# Mutations at the interface between a nanobody and a forkhead-associated protein

The binder, a 126-residue nanobody, covers a patch of strands and adjoining loops on a forkhead-associated protein from Chloroflexus. All structures and outcomes described here are computed predictions and have not been measured.

Target sequence: MSRELTLIGVSGSRTGQQIVVNRRSMVIGSARQCDIVLHDRQVLERHAEIVQALERWFVAPLDGSALVALNGQRISSRQRLQNGDLLSIGSATFKVADR

Starting binder sequence: EVQLVESGGGLVQPGGSLRLSCAASGRTFGIDMMAWYRQAPGKGRELVAGILNDGSFYYADSVKGRFTISRDNAKNTLYLQMNSLRPEDTAVYYCVAVARSLVSGPGLGTRDTEYWGQGTLVTVSS

A model of the two together, with the target as the first chain:
């Protein structure tokens, strides 16, 4: 049916909120032009991107100084997102739902 | 443009092994992941295995434990070692590369371009 990924806010400004990722590329950052706008601490203007490729979901930092962590491990390159992962964007943390 | 050329396909008996190769050439610097897909006659294509630049990998459940994906970065070559082959593994196997490039401007992400090889036929039959 729908090819969607959901981010469920666990901590930070989006706690308790759901963000639906329903496009093949969505940019996360503090700039108002981003697809997902976050003003949490340590969030850069263009911070990270969630992308669908090869029938899988991925996340990558868009800047070398962008703090992105997956299940507590800082990443510097594209990594696969799976259902139940904890994704941190700066000081904000989300649970990934991919069903 | 990126060009992908698969090799190593052929006829093999059940229980046998084959090693597929995929040579990448052209503008390869932007490739950040590669994969093997396969398509059996009359069926849709399906993902077999993928590998990212950091060496992390993933497999379809149907091949886990039997197939191994690997890459030789110095030669820009992707491999698929296929062991314990079964008749249901019969398919055309395709090499796929995803190249990522940055699009300029605030709020803009990256652009993914998929490149596909022509395929190599694997037939598992007694």
């Amino acid at each position: 049916m729908s090819r969607e990924l959901t981010l469920i806010g666990v901590s930070g400004s989006r706690t308790g909120q759901q963000i639906v990722v329903n496009r093949r590329s969505m940019v996360i950052g503090s700039a108002r032009q981003c697809d997902i706008v976050l003003h949490d601490r340590q969030v850069l203007e263009r911070h990270a991107e969630i992308v669908q490729a090869l029938e899988r979901w991925f996340v990558a930092p868009l800047d070398g100084s962008a703090l992105v962590a997956l299940n507590g491990q800082r990443i510097s390159s594209r990594q696969r997102l799976q259902n139940g992962d904890l994704l941190s964007i700066g000081s904000a943390t989300f649970k990934v739902a991919d069903r | 443009e990126v060009q992908l050329v698969e090799s190593g396909g052929g006829l093999v008996q059940p229980g046998g092994s084959l090693r597929l190769s995929c040579a990448a050439s052209g503008r390869t610097f932007g490739i950040d992941m590669m994969a093997w897909y396969r398509q059996a006659p009359g069926k849709g294509r399906e993902l077999v295995a993928g590998i990212l630049n950091d060496g992390s990998f993933y497999y379809a459940d149907s091949v886990k434990g039997r197939f191994t994906i690997s890459r030789d970065n110095a030669k820009n070559t992707l491999y698929l070692q296929m062991n314990s082959l079964r008749p249901e593994d019969t398919a055309v196997y395709y090499c796929v590369a995803v190249a990522r490039s940055l699009v300029s401007g605030p709020g803009l992400g990256t652009r993914d371009t998929e490149y596909w090889g022509q395929g190599t036929l694997v037939t598992v039959s007694s």

The target's strands present E49, V51, A53, R56 and F58, and its loops add R46, L54, E55, R78, Q79 and R80, among others. Below, target residues are always labelled as such, and all others belong to the binder. Numbering is sequential along each chain and follows no antibody scheme. Each step mutates the running best, initially the starting design.

## Step 1: R100L

For the R100L variant, predicted binding is about unchanged, so the starting design stays. In CDR3, R100 lies against target R78 despite their shared positive charge. Leucine keeps this contact without the repulsion, but target R78 loses its packing with D32 and its salt bridge with D112. These effects may cancel.

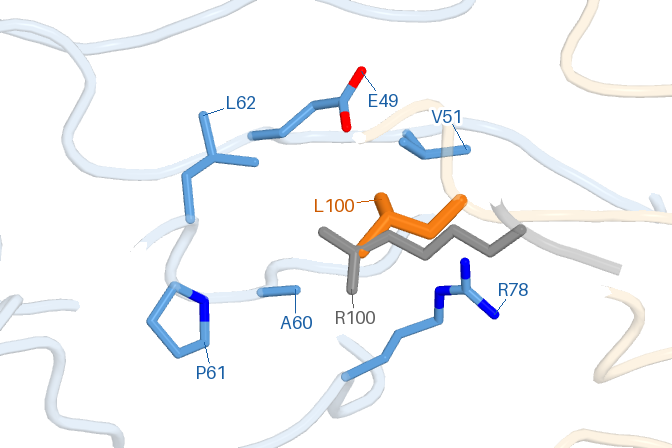
R100L near target E49 and R78, with the old side chain in gray, the new one in orange and target residues in blue. Only one of the repeated predictions is pictured each time, with dashes for its possible hydrogen bonds; the discussion ignores those that don't recur across predictions.

## Step 2: Y58F

The predicted affinity of Y58F is greatly improved, and this variant becomes the running best. The CDR2 tyrosine rests against target R56, whereas phenylalanine engages target L54, R56, F58 and R80. Removing the hydroxyl probably lets the ring settle among the hydrophobic side chains and arginine stems without burying a polar group.

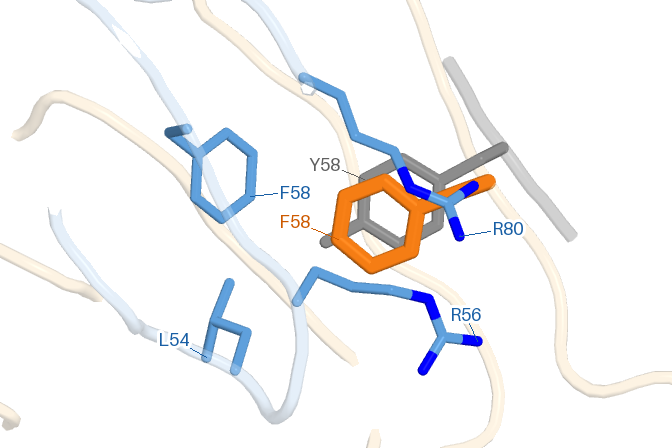
Y58F with target L54, R56, F58 and R80.

## Step 3: F58R

Applied to this binder, F58R is predicted to be highly detrimental to binding and is discarded. The variant cannot be placed reliably on the target, so its contacts are unknown. Plausibly, arginine both gives up the aromatic packing and brings positive charge toward target R56 and R80.

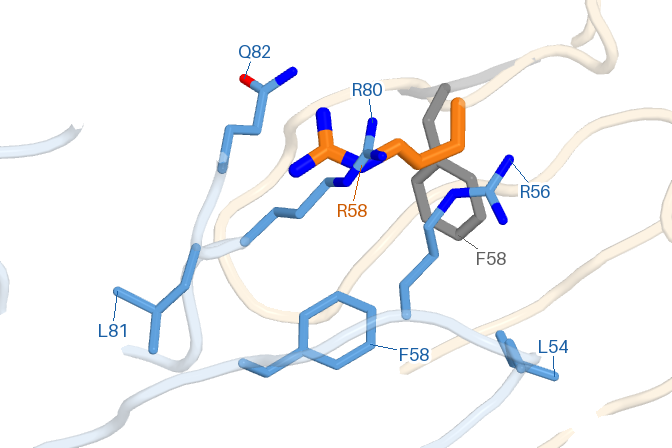
F58R laid onto the earlier design's pose, near target L54, R56, F58 and R80.

## Step 4: F58D

The F58D variant is expected to bind far less tightly than the running best. Aspartate forms salt bridges with target R56 and R80 in place of the ring's packing. Although N53 gains contact with target R78, D32 and M33 stop packing there, and Y37 loses its hydrogen bond to target E55. Complementary charge appears to be a poor substitute for the phenylalanine, which is retained.

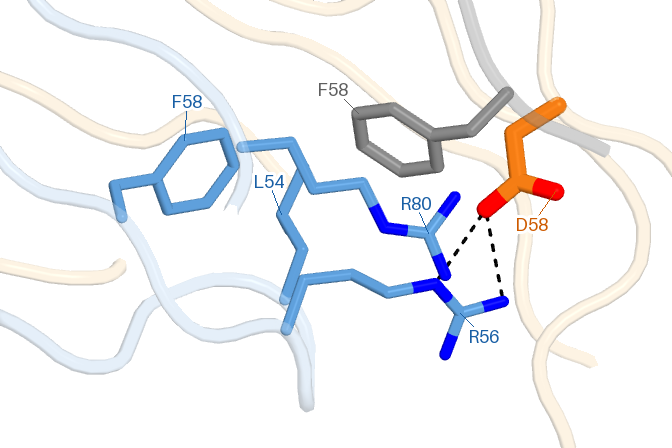
F58D with target L54, R56, F58 and R80.

## Step 5: D32Y

With D32Y, the modelled interaction is severely undermined, and the mutation is dropped. In CDR1, D32 forms a salt bridge with target R78. Tyrosine still lies against that arginine and hydrogen bonds to it, but carries no charge. Among other rearrangements, M33 shifts from target R78 to target A53, and binder A35 and F58 lose contact with target L54. A compact acid seems to suit this site better than a bulky ring.

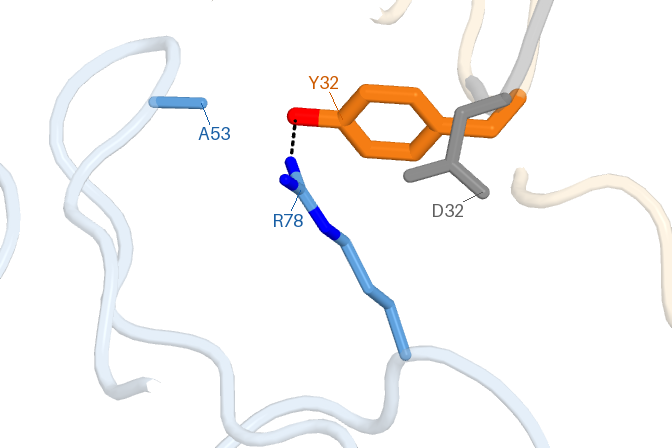
D32Y beside target A53 and R78.

## Step 6: R100Q

R100Q leaves predicted affinity about as it is and is not adopted. Glutamine removes the like charge beside target R78 but only grazes that residue, and the backbone hydrogen bond from G105 to target R46 disappears. Reduced repulsion may again be offset by lost contact.

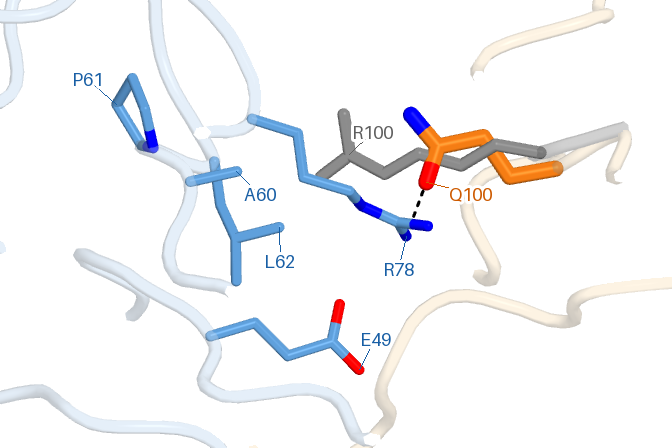
R100Q near target E49, L62 and R78.

## Step 7: F58E

For the F58E variant, predicted binding deteriorates sharply, so phenylalanine stays. Like aspartate, glutamate trades the ring's packing for salt bridges with target R56 and R80. New polar contacts link N53 to the backbone of target R78 and E114 to target R24. However, D32 and M33 no longer pack against target R78, nor L52 against target F58. The longer acid apparently cannot replace the nonpolar ring either.

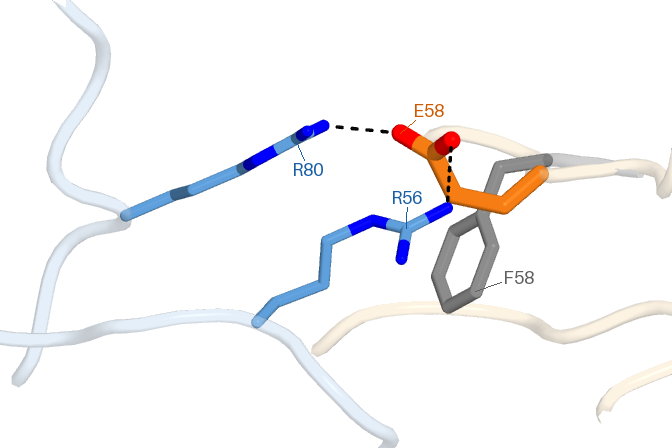
F58E with target R56 and R80, the old binder laid onto the new pose.

## Step 8: G107I

The predicted affinity of G107I is essentially unaltered, and the running best stands. This CDR3 glycine skims target V27, Q33 and R46, while isoleucine makes no lasting contact. Neighboring L108 gains packing against target V27, Q33 and C34, but G105 loses its hydrogen bond to target R46, suggesting that the loop adjusts without net benefit.

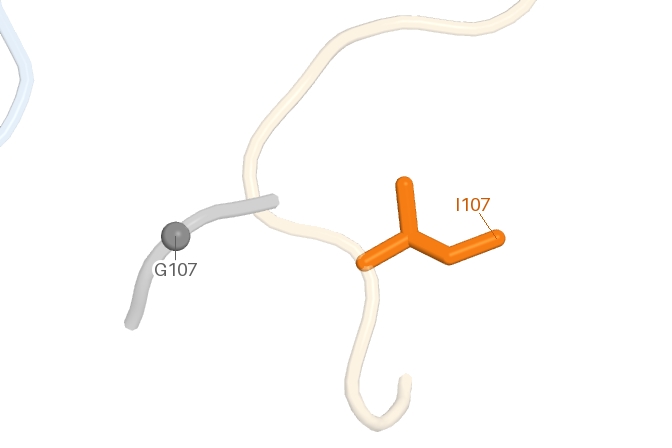
G107I, with the old binder laid onto the new pose and no target residue close enough to draw.

## Step 9: M33I

Applied to this binder, M33I is predicted to be neutral for binding and is not carried forward. Isoleucine preserves the CDR1 methionine's contacts with target L54, F58 and R78, probably because it offers similar hydrophobic bulk. Elsewhere, L47 meets target R56, while binder A35 and F58 part from target L54.

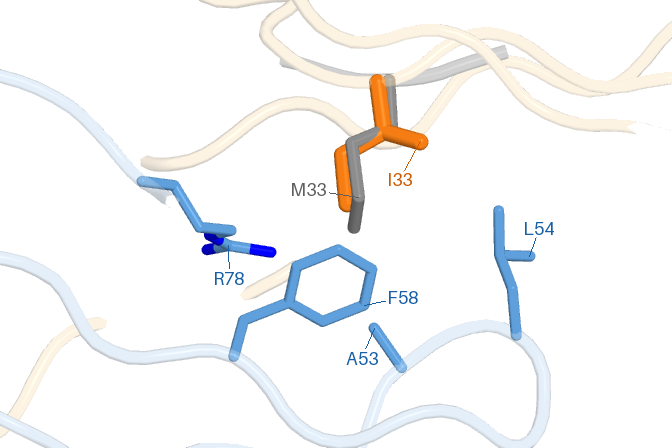
M33I with target A53, L54, F58 and R78.

## Step 10: L52F

The L52F variant is expected to bind much less tightly than the running best and is set aside. In CDR2, L52 fits against target F58 and Q79, and phenylalanine keeps only the former contact. Binder F58 also loses its packing with target F58 and R80, as does D32 with target R78. The larger ring may crowd its neighbors out of position.

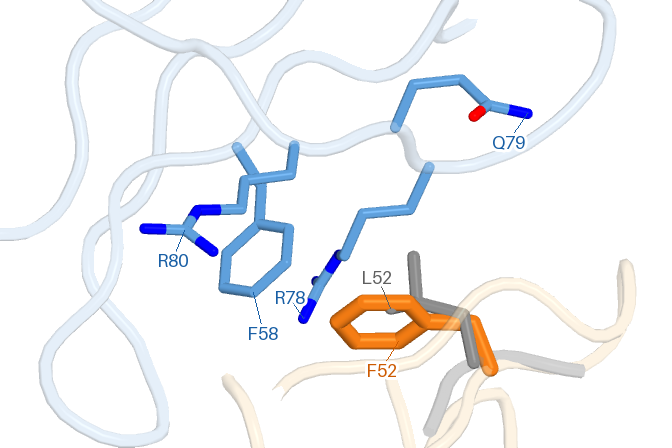
L52F with target F58, R78, Q79 and R80.

## Step 11: L108V

With L108V, the modelled interaction is essentially undisturbed, and leucine is kept. Either residue at this CDR3 position makes a backbone hydrogen bond to target R46. A main-chain contact would explain why shortening the side chain matters little.

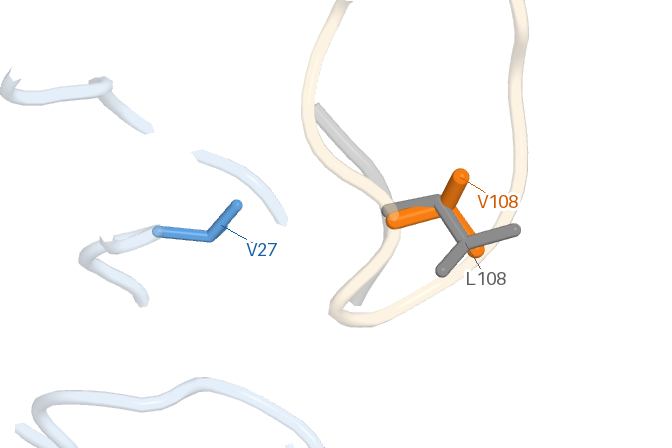
L108V beside target V27.

## Step 12: M33V

M33V weakens predicted affinity and is rejected. Valine retains methionine's contact with target L54 but not those with target F58 and R78. Binder A35 and F58 also leave target L54, though they do so with the tolerated isoleucine too. The likelier cause is therefore that valine is too small to span this patch.

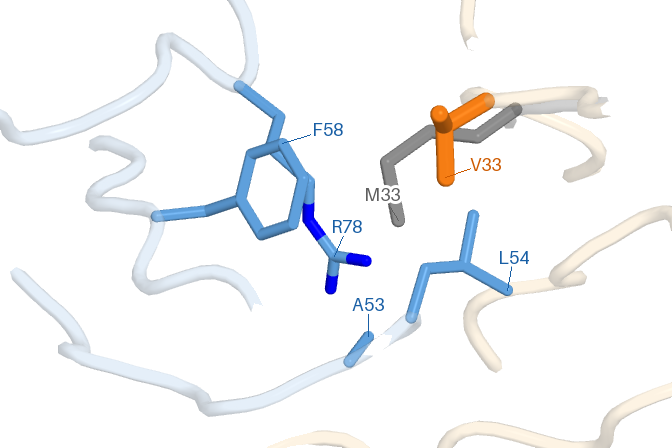
M33V with target A53, L54, F58 and R78.

## Step 13: D54H

For the D54H variant, predicted binding deteriorates greatly, so aspartate stays. In CDR2, D54 hydrogen bonds to target Q79, which lies between target R78 and R80 in the sequence. No dependable arrangement of the complex emerges with histidine. Loss of that bond, or of negative charge near this basic loop, is a possible cause.

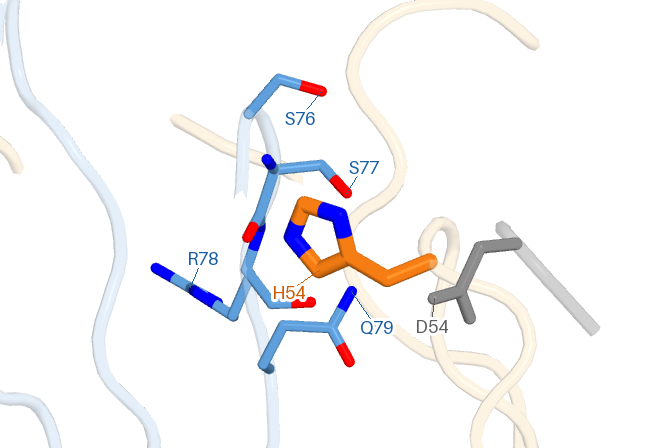
D54H laid onto the earlier design's pose, near target S76, S77, R78 and Q79.

## Step 14: G109L

The predicted affinity of G109L is compromised, and glycine is retained. This CDR3 glycine lightly brushes target V27, R46, E49 and L62, whereas leucine brushes only target V27. Backbone hydrogen bonds from G105 to target R46 and from T110 to target E49 vanish, along with R100's packing against target R78. A bulky side chain probably keeps the loop from lying close to the surface.

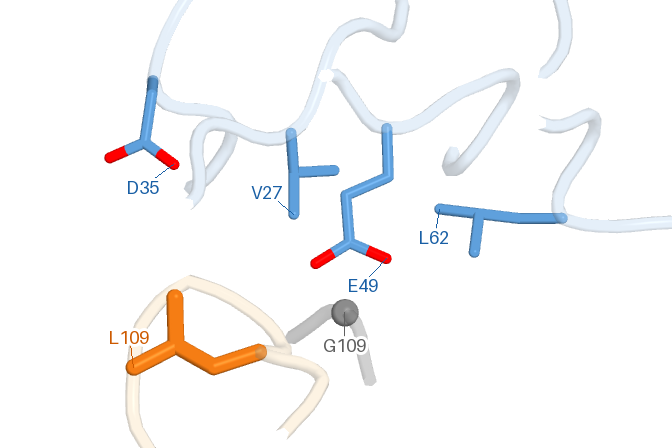
G109L with target V27, D35, E49 and L62.

## Step 15: M34V

Applied to this binder, M34V is predicted to be detrimental to binding and is discarded. In CDR1, M34 has only marginal contact with target L54, and valine has no persistent contact. G105 loses its hydrogen bond to target R46, but that also happens in neutral steps. The contacts do not explain this result.

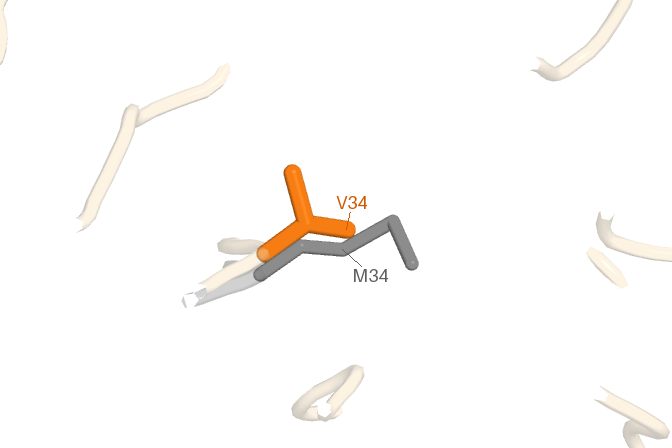
M34V, with no target residue close enough to draw.

## Step 16: D54S

The D54S variant is expected to bind far less tightly than the running best and is dropped. Serine replaces the carboxylate that bonds to target Q79 with a shorter, neutral group, and the binder's placement again becomes uncertain. Since both a small and a large replacement fare badly, aspartate's charge or bonding geometry probably matters more than size alone.

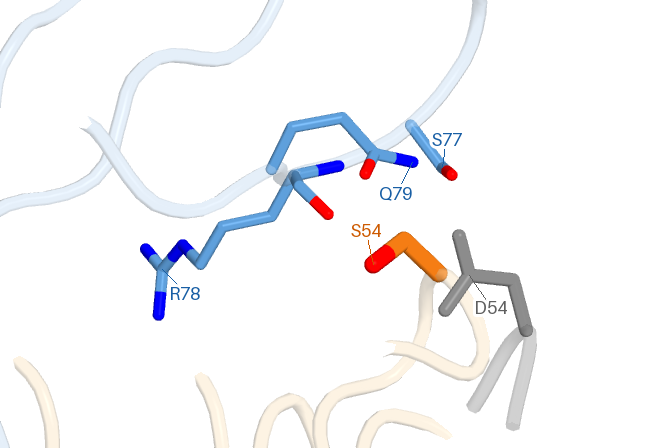
D54S laid onto the earlier design's pose, near target S77, R78 and Q79.

## Step 17: T110S

With T110S, the modelled interaction is reinforced, and this variant becomes the running best. Serine keeps the CDR3 threonine's backbone and side-chain hydrogen bonds to target E49 but no longer packs against it. Removing the methyl group may ease the approach to the carboxylate, although the contacts alone do not establish this.

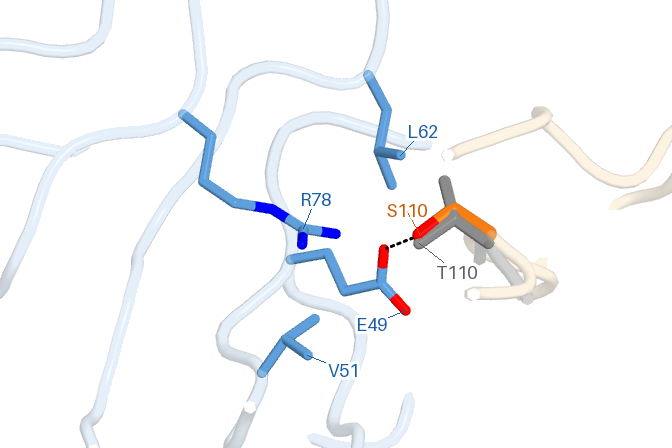
T110S with target E49, V51, L62 and R78.

## Step 18: D112V

D112V greatly weakens predicted affinity and is rejected. This CDR3 position exchanges a salt bridge with target R78 for nonpolar contact with target V51. S110 gains a backbone hydrogen bond to target S25, while those from Y59 to target R56 and V103 to target R46 are lost. As at position 32, an acidic partner for target R78 appears hard to replace.

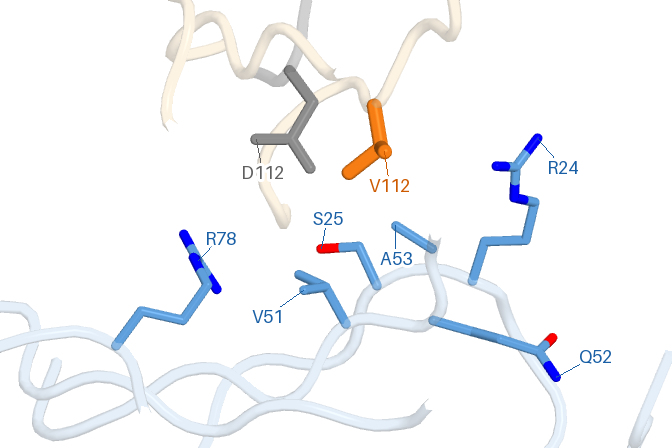
D112V near target S25, V51 and R78.

## Step 19: R100L

For R100L, now made alongside Y58F/T110S, predicted binding deteriorates, so arginine stays. In this background R100 forms a salt bridge with target E49, which leucine cannot make, though it still lies against target R78. Other contacts shift as well: L102 gains target L62, while M33 loses target R78 and L52 loses target Q79. The bridge to target E49, absent in steps 1 and 6, may explain why replacing arginine now carries a cost.

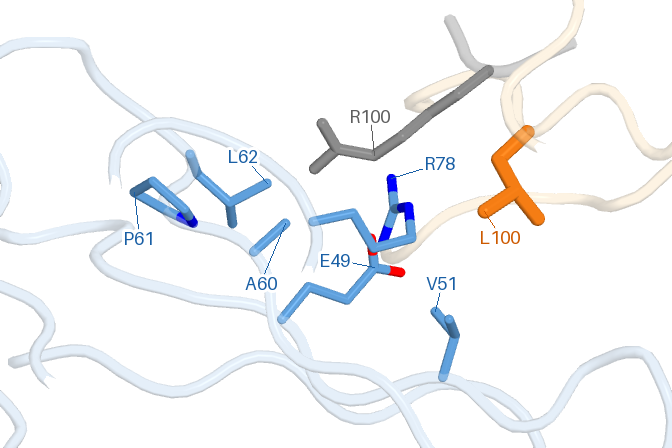
R100L near target E49, V51, L62 and R78.

## The final design and what the target favors

The best design overall is Y58F/T110S, which is predicted to bind far better than the starting design and has a confidently modelled interface.

Final binder sequence: EVQLVESGGGLVQPGGSLRLSCAASGRTFGIDMMAWYRQAPGKGRELVAGILNDGSFFYADSVKGRFTISRDNAKNTLYLQMNSLRPEDTAVYYCVAVARSLVSGPGLGSRDTEYWGQGTLVTVSS

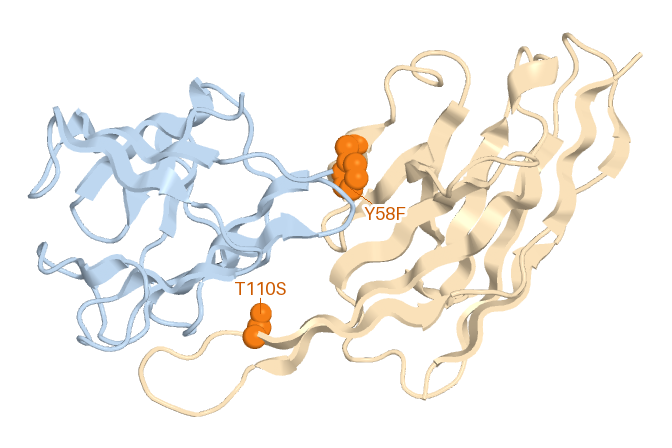
The whole final complex, with the target in pale blue, the binder in pale orange and the Y58F/T110S side chains as orange spheres.

The predictions favor closely fitted nonpolar side chains over target L54 and F58. On the binder, this means phenylalanine at 58, leucine at 52, and methionine or isoleucine at 33, with A35 and V98 also touching target L54. Around this patch they favor aspartates, with D32 and D112 pairing with target R78 and D54 bonding to target Q79. In CDR3 they favor serine at 110 and, alongside it, arginine at 100 to engage target E49, with glycine at 109 in a loop whose backbone bonds to target R46. Positions 107 and 108 tolerate the mutations tried.

The predictions disfavor charge at binder position 58, even when it yields salt bridges, as well as the replacements tried for D32, D54 and D112. They also argue against extra bulk at 52 or 109 and against valine at 33 or 34.